Binder changes against the XisI protein

The target is XisI, a protein from Cyanobacteriota, shown here as a sequence that may be one domain of it.

Target sequence: MDSLDNYYEVIKSILVEYAKLPYAHGKLERKLVIGEDRRNYVLLTVGELKGKRVHSCIVHLEVVGDKIWIHEDGLEDGITDDLLRAGIPQNKIVLGFYLPHIRRYTEFAVN

Starting binder, a minibinder of 81 residues: SEKMKMKKEVEKLFYEANSLLRKALKKTKDPKEKKKIEENIERLTALFKDYLESGLDEDLGTAAIGDSKRIIKRYRKFLAQ

Predicted structure:
């Protein structure tokens, strides 16, 4: 199993569990969308709340080279600890939602 | 002001995270874990200092909040074991 296949199994396993969680309010659900090349992973909130349509991104992960870029992380506790517990090293994670000069302050990779 | 609201949150979270890191540093005996904790203290302190010196730059403040929250959650679990 190469690193892309390993990242796929890890990321899918984590996001499937988040996708199963119920919402307390409205007719909301989570949808996991995985790119055919196994590089982009998007967890969406979709549905209806208080009579309005909802369509928003909860999490967007992208495998770029040998690293997992986090472009969006709207989980209450974040997704980084889930990745670390699954064995992804700190130096293989990039907080892509920060500008480059901010990333050097994180415990993760800059790029 | 919004900048002052963020500053209060950054300060609260930084002091809590730093307190947990220092407790964890006293408790751990593993040199590898000790080094990680020391690196986190230095990194978080540098971020907080640079935030204050930047005139409360919102990008640095957002990063300080995020980093502090991750540290707090991780080290509360560590200290509970």

Every structure and every ranking below is a computer prediction, and none has been tested in the laboratory.

1. The first candidate makes one change in helix 2 of the binder, R43I. It ranks far worse than the starting design, which stays the current lead. In the lead, R43 lies against the target's Y105, T106 and E107 and hydrogen-bonds to the backbone of Y105. With I43, the model finds no placement of the binder that it trusts. A likely reason is that isoleucine, shorter and uncharged, cannot replace arginine's polar contacts.

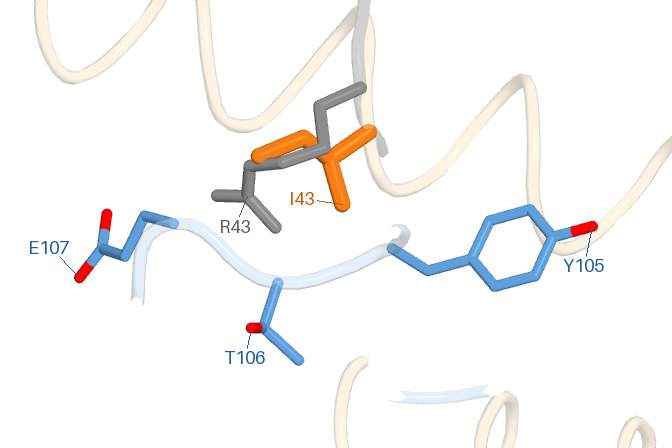
Close-up of R43I beside the target's Y105, T106 and E107, with the old side chain gray, the new one orange and the target blue. The close-ups each come from a single predicted structure, whose polar contacts are dashed; the text counts only contacts that most of the models share.

2. Next comes K73L, in helix 3. This candidate ranks about level with the current lead, so the change is not carried forward. K73 touches the target's D77 and forms a salt bridge with it. L73 still rests against D77 but, having no charge, gives up the salt bridge. The level result suggests that this salt bridge adds little to the predicted binding.

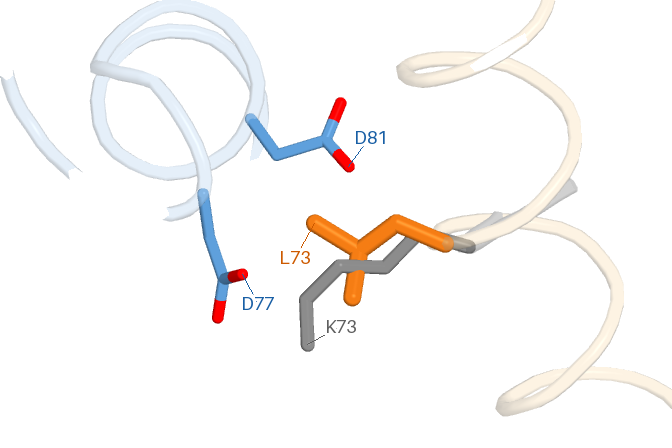
Close-up of K73L with the target's D77 and D81.

3. One position along helix 3, the change is R74E. The result is far worse, and the lead does not move. R74 forms salt bridges with two acidic target residues, D81 and E107. E74 reverses the charge, and no reliable placement emerges. Repulsion between the new negative charge and those two acids probably contributes.

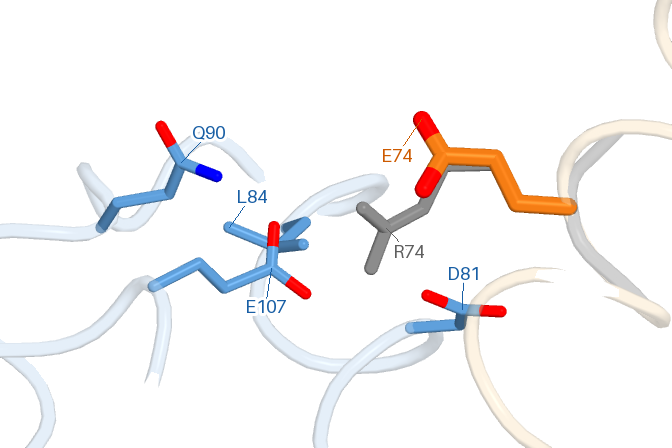
Close-up of R74E, laid onto the earlier design's pose, with the target's D81, L84, Q90 and E107.

4. This candidate pairs R43K in helix 2 with A63L in helix 3. It falls far below the current lead, and neither change is kept. Before the changes, R43 contacts the target's Y105, T106 and E107, while the small A63 sits against Y98. Afterward the binder has no dependable predicted position. Lysine keeps arginine's positive charge, so lost charge cannot be the explanation here. The added bulk of L63 may be at fault, but the pair does not show which change matters.

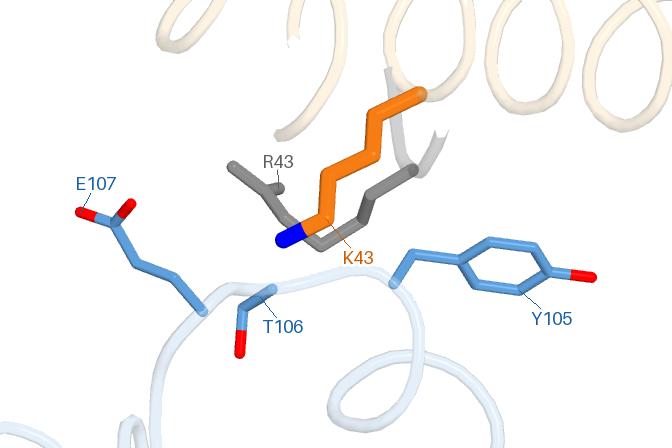
Close-up of R43K with the target's Y105, T106 and E107.

5. L60A shortens a side chain in helix 3. The candidate ranks far worse, leaving the lead as it was. L60 is a greasy contact, resting on both I102 and Y105 of the target. With A60, the modelled complex is no longer convincing. Alanine is probably too small to cover the same nonpolar surface.

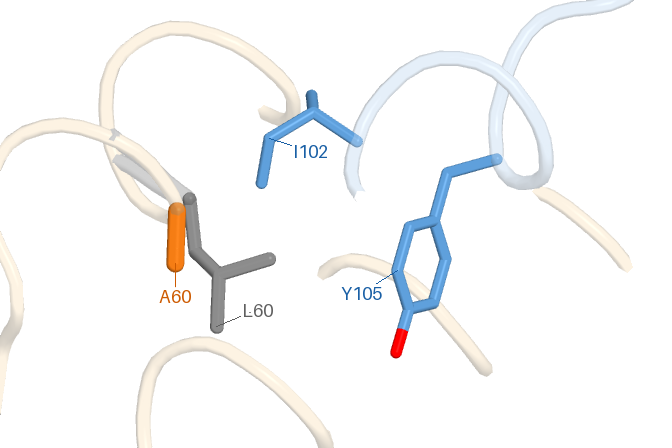
Close-up of L60A, laid onto the earlier design's pose, with the target's I102 and Y105.

6. D67N, also in helix 3, swaps an acid for its uncharged amide. The candidate ranks better and becomes the current lead, so N67 is carried forward. D67 sat near the target's E107, negative beside negative. N67 instead hydrogen-bonds to Y98 and to the backbone of Y105. Elsewhere, the binder's R70 now rests on F108, while R43 loses its hydrogen bond to the Y105 backbone. Removing the like charge near E107 is a plausible source of the gain.

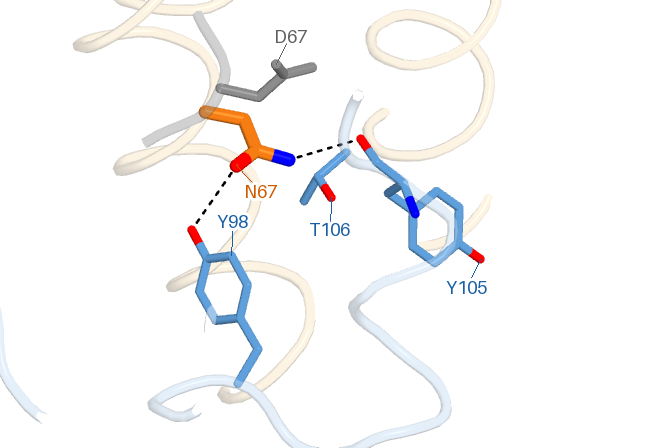
Close-up of D67N with the target's Y98, Y105 and T106.

7. In helix 2, L47Y puts an aromatic ring in place of an aliphatic side chain. It ranks far worse, and the lead keeps L47. That leucine rests against the target's Y105. Once it becomes Y47, the prediction offers no placement worth relying on. The larger, more rigid side chain may simply not fit in the space that leucine fills.

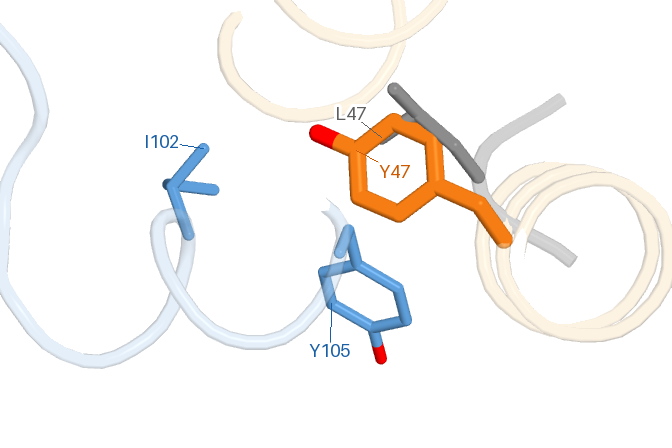
Close-up of L47Y with the target's I102 and Y105.

8. Two helix 3 changes arrive together, G66F and R70M. The candidate drops far below the current lead, and both are set aside. G66 only grazes the target's Y98, whereas F66 lies against F97. R70 and M70 both rest on F108. On paper the pair keeps one contact and adds another, so the contacts do not explain the poor result. Nor can the two changes be told apart.

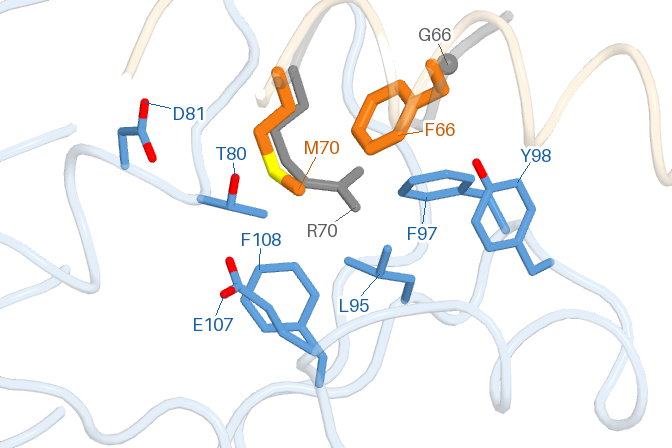
Close-up of G66F/R70M with the target's T80, D81, L95, F97, Y98, E107 and F108.

9. The next pair, K36E/L47V, lies in helix 2. It ranks better, and the current lead now carries E36 and V47 along with N67. Position 36 merely brushes the target's Q90 before and after. V47 keeps the nonpolar contact with Y105, and the neighboring A46 now joins it there. There are losses too: N67 no longer hydrogen-bonds to Y98, and R74 gives up its salt bridges with D81 and E107. The contacts point both ways, so they do not account for the gain, and neither change can claim it alone.

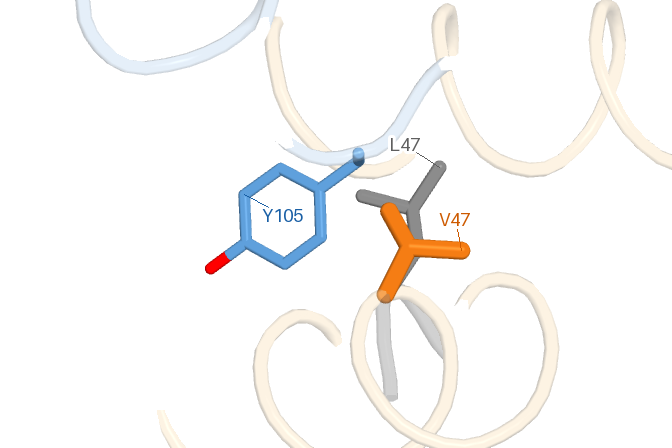
Close-up of L47V with the target's Y105.

10. R43Y in helix 2 is tried with L60G in helix 3. The pair ranks far worse, and the lead is unchanged. In that lead, R43 touches the target's Y105, T106 and E107, and L60 covers I102 and Y105. After the changes, the model cannot place the binder with confidence. Glycine has no side chain to cover the nonpolar surface, which may be part of the problem, but the share of each change is unknown.

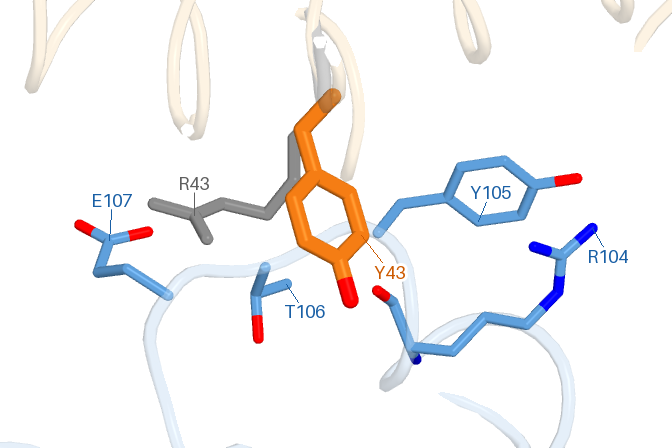
Close-up of R43Y, laid onto the earlier design's pose, with the target's R104, Y105, T106 and E107.

11. V47I in helix 2 comes with N67S in helix 3. The candidate ranks about the same as the current lead, so V47 and N67 both stay. I47 makes the same contact with the target's Y105 as V47 did, which fits their similar size and greasiness. S67 loses the hydrogen bond that N67 makes to the Y105 backbone and has no lasting target contact. The binder's D50 also loses a salt bridge with the target's R104. Why these losses leave the ranking level is not clear from the contacts.

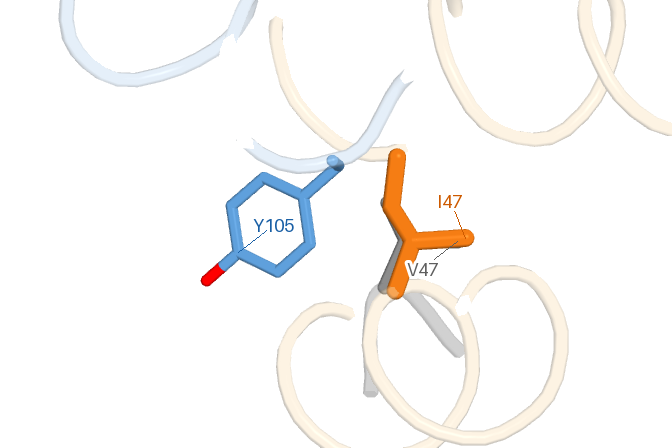
Close-up of V47I with the target's Y105.

12. R74V returns to helix 3. This candidate is far worse, and R74 remains in the lead. In the current lead, R74 only skims the target's Q90, having already lost its salt bridges. Even so, with V74 there is no believable placement. So slight a contact does not explain so large a drop.

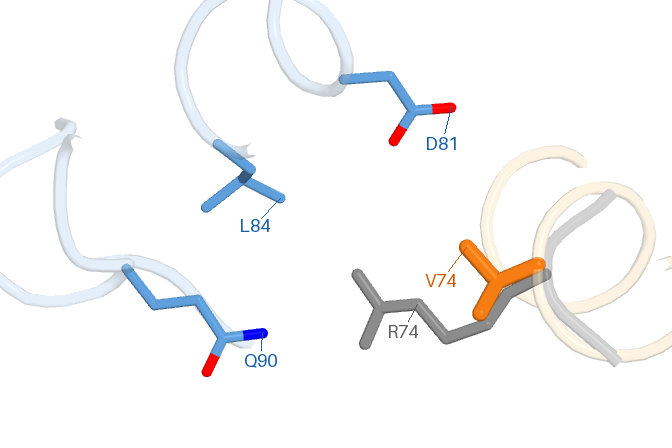
Close-up of R74V, laid onto the earlier design's pose, with the target's D81, L84 and Q90.

13. Two helix 3 positions change at once in L60E/A63Q. The result is again far worse, and neither change is adopted. The binder settles in a shifted pose. L60 had covered the target's I102 and Y105; E60 touches H101 and I102 instead. A63 had rested on Y98; Q63 reaches Y98, L99 and I102 and hydrogen-bonds to the backbone of F97 and L99. Those additions do not rescue the ranking. A charged side chain is probably a poor match for the nonpolar surface that L60 covered, though the two changes are not separated.

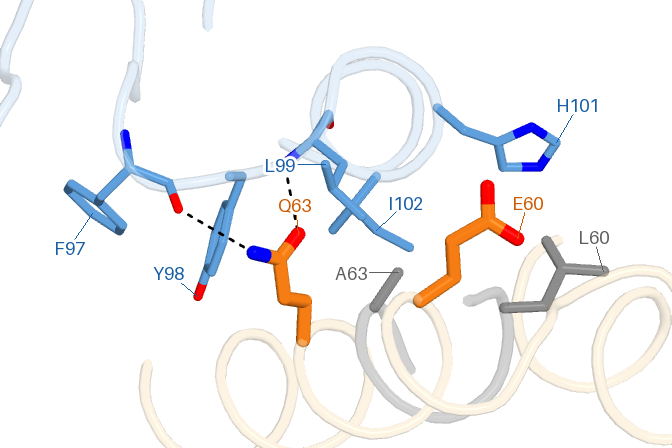
Close-up of L60E/A63Q, with the old binder laid onto the new pose, and the target's F97, Y98, L99, H101 and I102.

14. I71K and K73A, both in helix 3, form the next candidate. It ranks better and takes over as the current lead, carrying K71 and A73 forward. I71 had no lasting target contact, while K71 forms a salt bridge with the target's E107. K73 had paired with D81; A73 just rests on D77. Around them, E36 gains a hydrogen bond to Q90, and N67 and R70 each gain one to Y98, though R70 gives up its salt bridge with E107 and its contact with F108. The new positive charge opposite E107 may help, but the pair shares the credit.

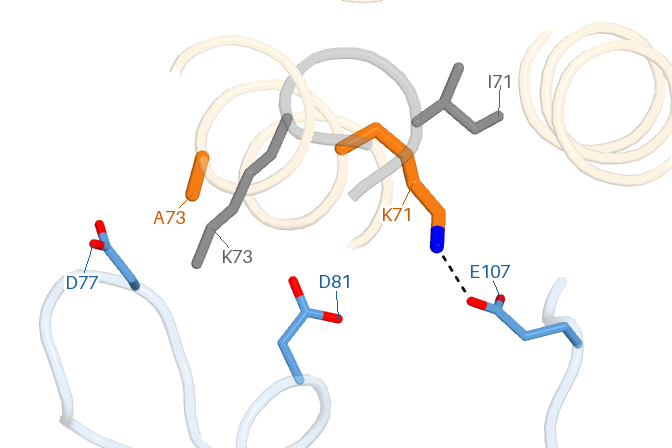
Close-up of I71K/K73A with the target's D77, D81 and E107.

15. N40D in helix 2 joins R74L in helix 3. The candidate ranks far worse, and the lead holds. N40 only grazes the target's E107, and R74 now lies against D81. With D40 and L74, no trustworthy pose appears. Together the changes make the binder more negative near acidic target residues, a likely handicap, but the pair does not show which change does more harm.

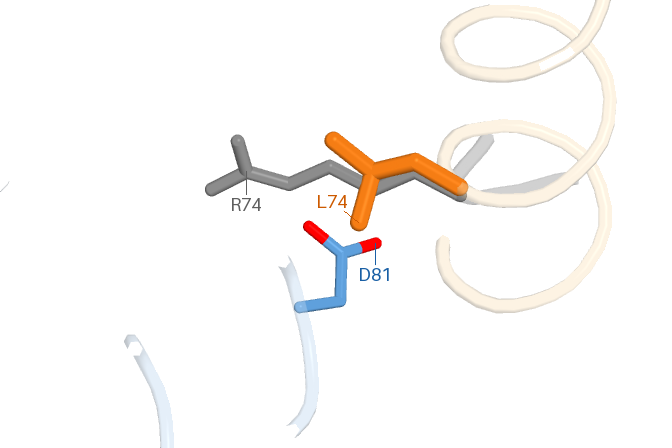
Close-up of R74L, laid onto the earlier design's pose, with the target's D81.

16. A46Q in helix 2 is combined with K77Y in helix 3. Far worse is the verdict, and the lead keeps A46 and K77. A46 had rested on the target's Y105, and K77 had formed a salt bridge with D77; neither Q46 nor Y77 holds a lasting target contact. R43 and D50 also lose contacts with Y105, and E36 loses its hydrogen bond to Q90. R70 regains E107 and F108, and T62 reaches Y98, without making up the difference. The uncharged Y77 cannot replace the salt bridge, which may be one part of the loss.

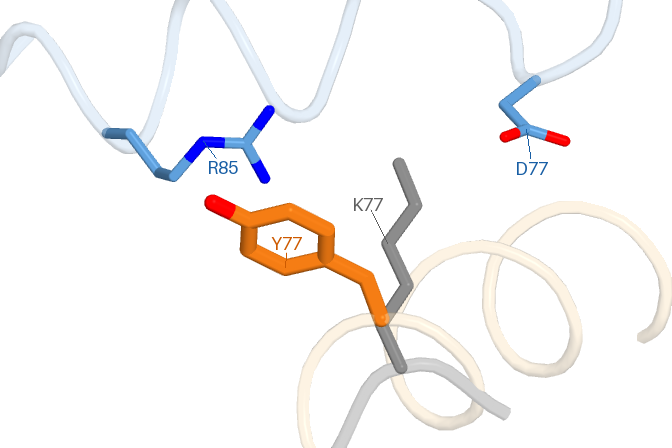
Close-up of K77Y with the target's D77 and R85.

17. R22Y in helix 1 and E39D in helix 2 are paired next. This candidate ranks better and becomes the current lead, with Y22 and D39 carried forward. Neither position has a lasting target contact before or after. Elsewhere, the backbone of A63 gains a hydrogen bond to the target's Y98, while K77 comes close to R85, positive near positive. These small shifts do not clearly explain the improvement, and the two changes cannot be separated.

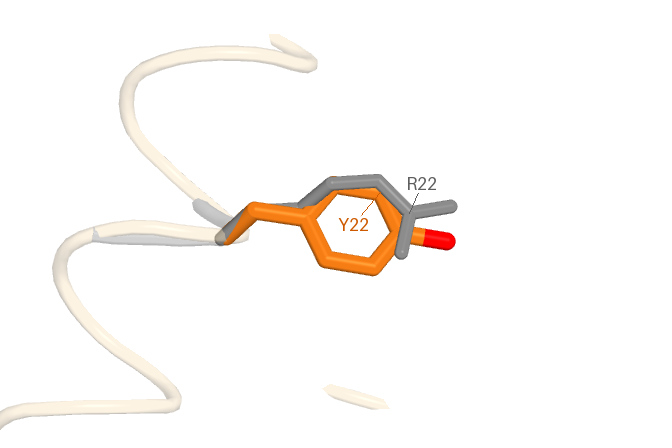
Close-up of R22Y, where no target residue is close enough to be drawn.

18. A63R and N67A change two neighboring contact points in helix 3. The candidate ranks far worse, and the lead keeps A63 and N67. A63 rests on the target's Y98 and hydrogen-bonds to it through its own backbone, while N67 hydrogen-bonds to Y98 and to the backbone of Y105. With R63 and A67, the predicted complex loses its credibility. The much larger R63 may crowd the contact, and A67 cannot form N67's side-chain hydrogen bonds; the pair does not tell these apart.

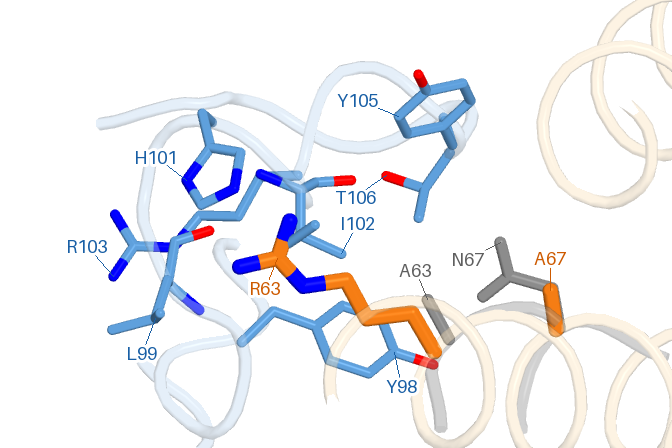
Close-up of A63R/N67A, laid onto the earlier design's pose, with the target's Y98, L99, H101, I102, R103, Y105 and T106.

The best design overall is therefore the lead from candidate 17, which carries R22Y, K36E, E39D, L47V, D67N, I71K and K73A. It ranks far better than the starting design, and its interface is predicted with confidence.

Best design: SEKMKMKKEVEKLFYEANSLLYKALKKTKDPKEKKEIEDNIERLTAVFKDYLESGLDEDLGTAAIGNSKRKIARYRKFLAQ

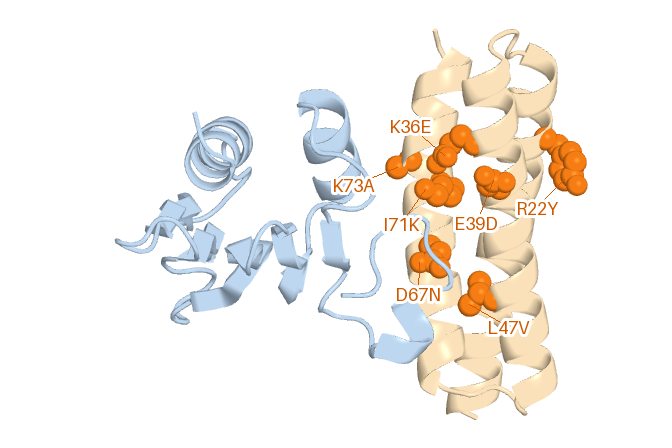
The whole final complex, with the target pale blue, the binder pale orange and the side chains that differ from the start shown as orange spheres.

What this target wants from a binder

The predictions favor two binder helices that cover the target's Y105 and its neighbors. In helix 2, position 47 suits a medium-sized aliphatic side chain: valine and isoleucine both appear in candidates that hold or improve the ranking, while tyrosine alone ranks far worse. Position 43 favors arginine. Isoleucine alone fails there, and lysine and tyrosine fail in pairs.

In helix 3, position 60 needs a large nonpolar side chain against I102 and Y105. Alanine alone is too little, and glycine and glutamate fare no better in pairs. Position 63 seems to prefer a small residue beside Y98, although every larger one was tried alongside another change. Position 67 favors losing its negative charge. Asparagine is the best supported choice, serine holds level in a pair, and alanine fails only together with A63R.

The target's D77, D81 and E107 make positive charge useful on helix 3, but not equally everywhere. Arginine at 74 looks important, since glutamate and valine each fail alone, even though its contacts vary from lead to lead. Lysine at 71 and 77 is favored with less certainty, because both were tested only in pairs. Position 73 is tolerant: leucine holds level, and alanine appears in an improved pair.

The clearest things to avoid are an acid at 74, a shortened side chain at 60 and an aromatic ring at 47. G66F/R70M is also best avoided as a pair, for reasons the contacts do not reveal. Finally, R22Y/E39D is a reminder that changes away from the interface can move a prediction too.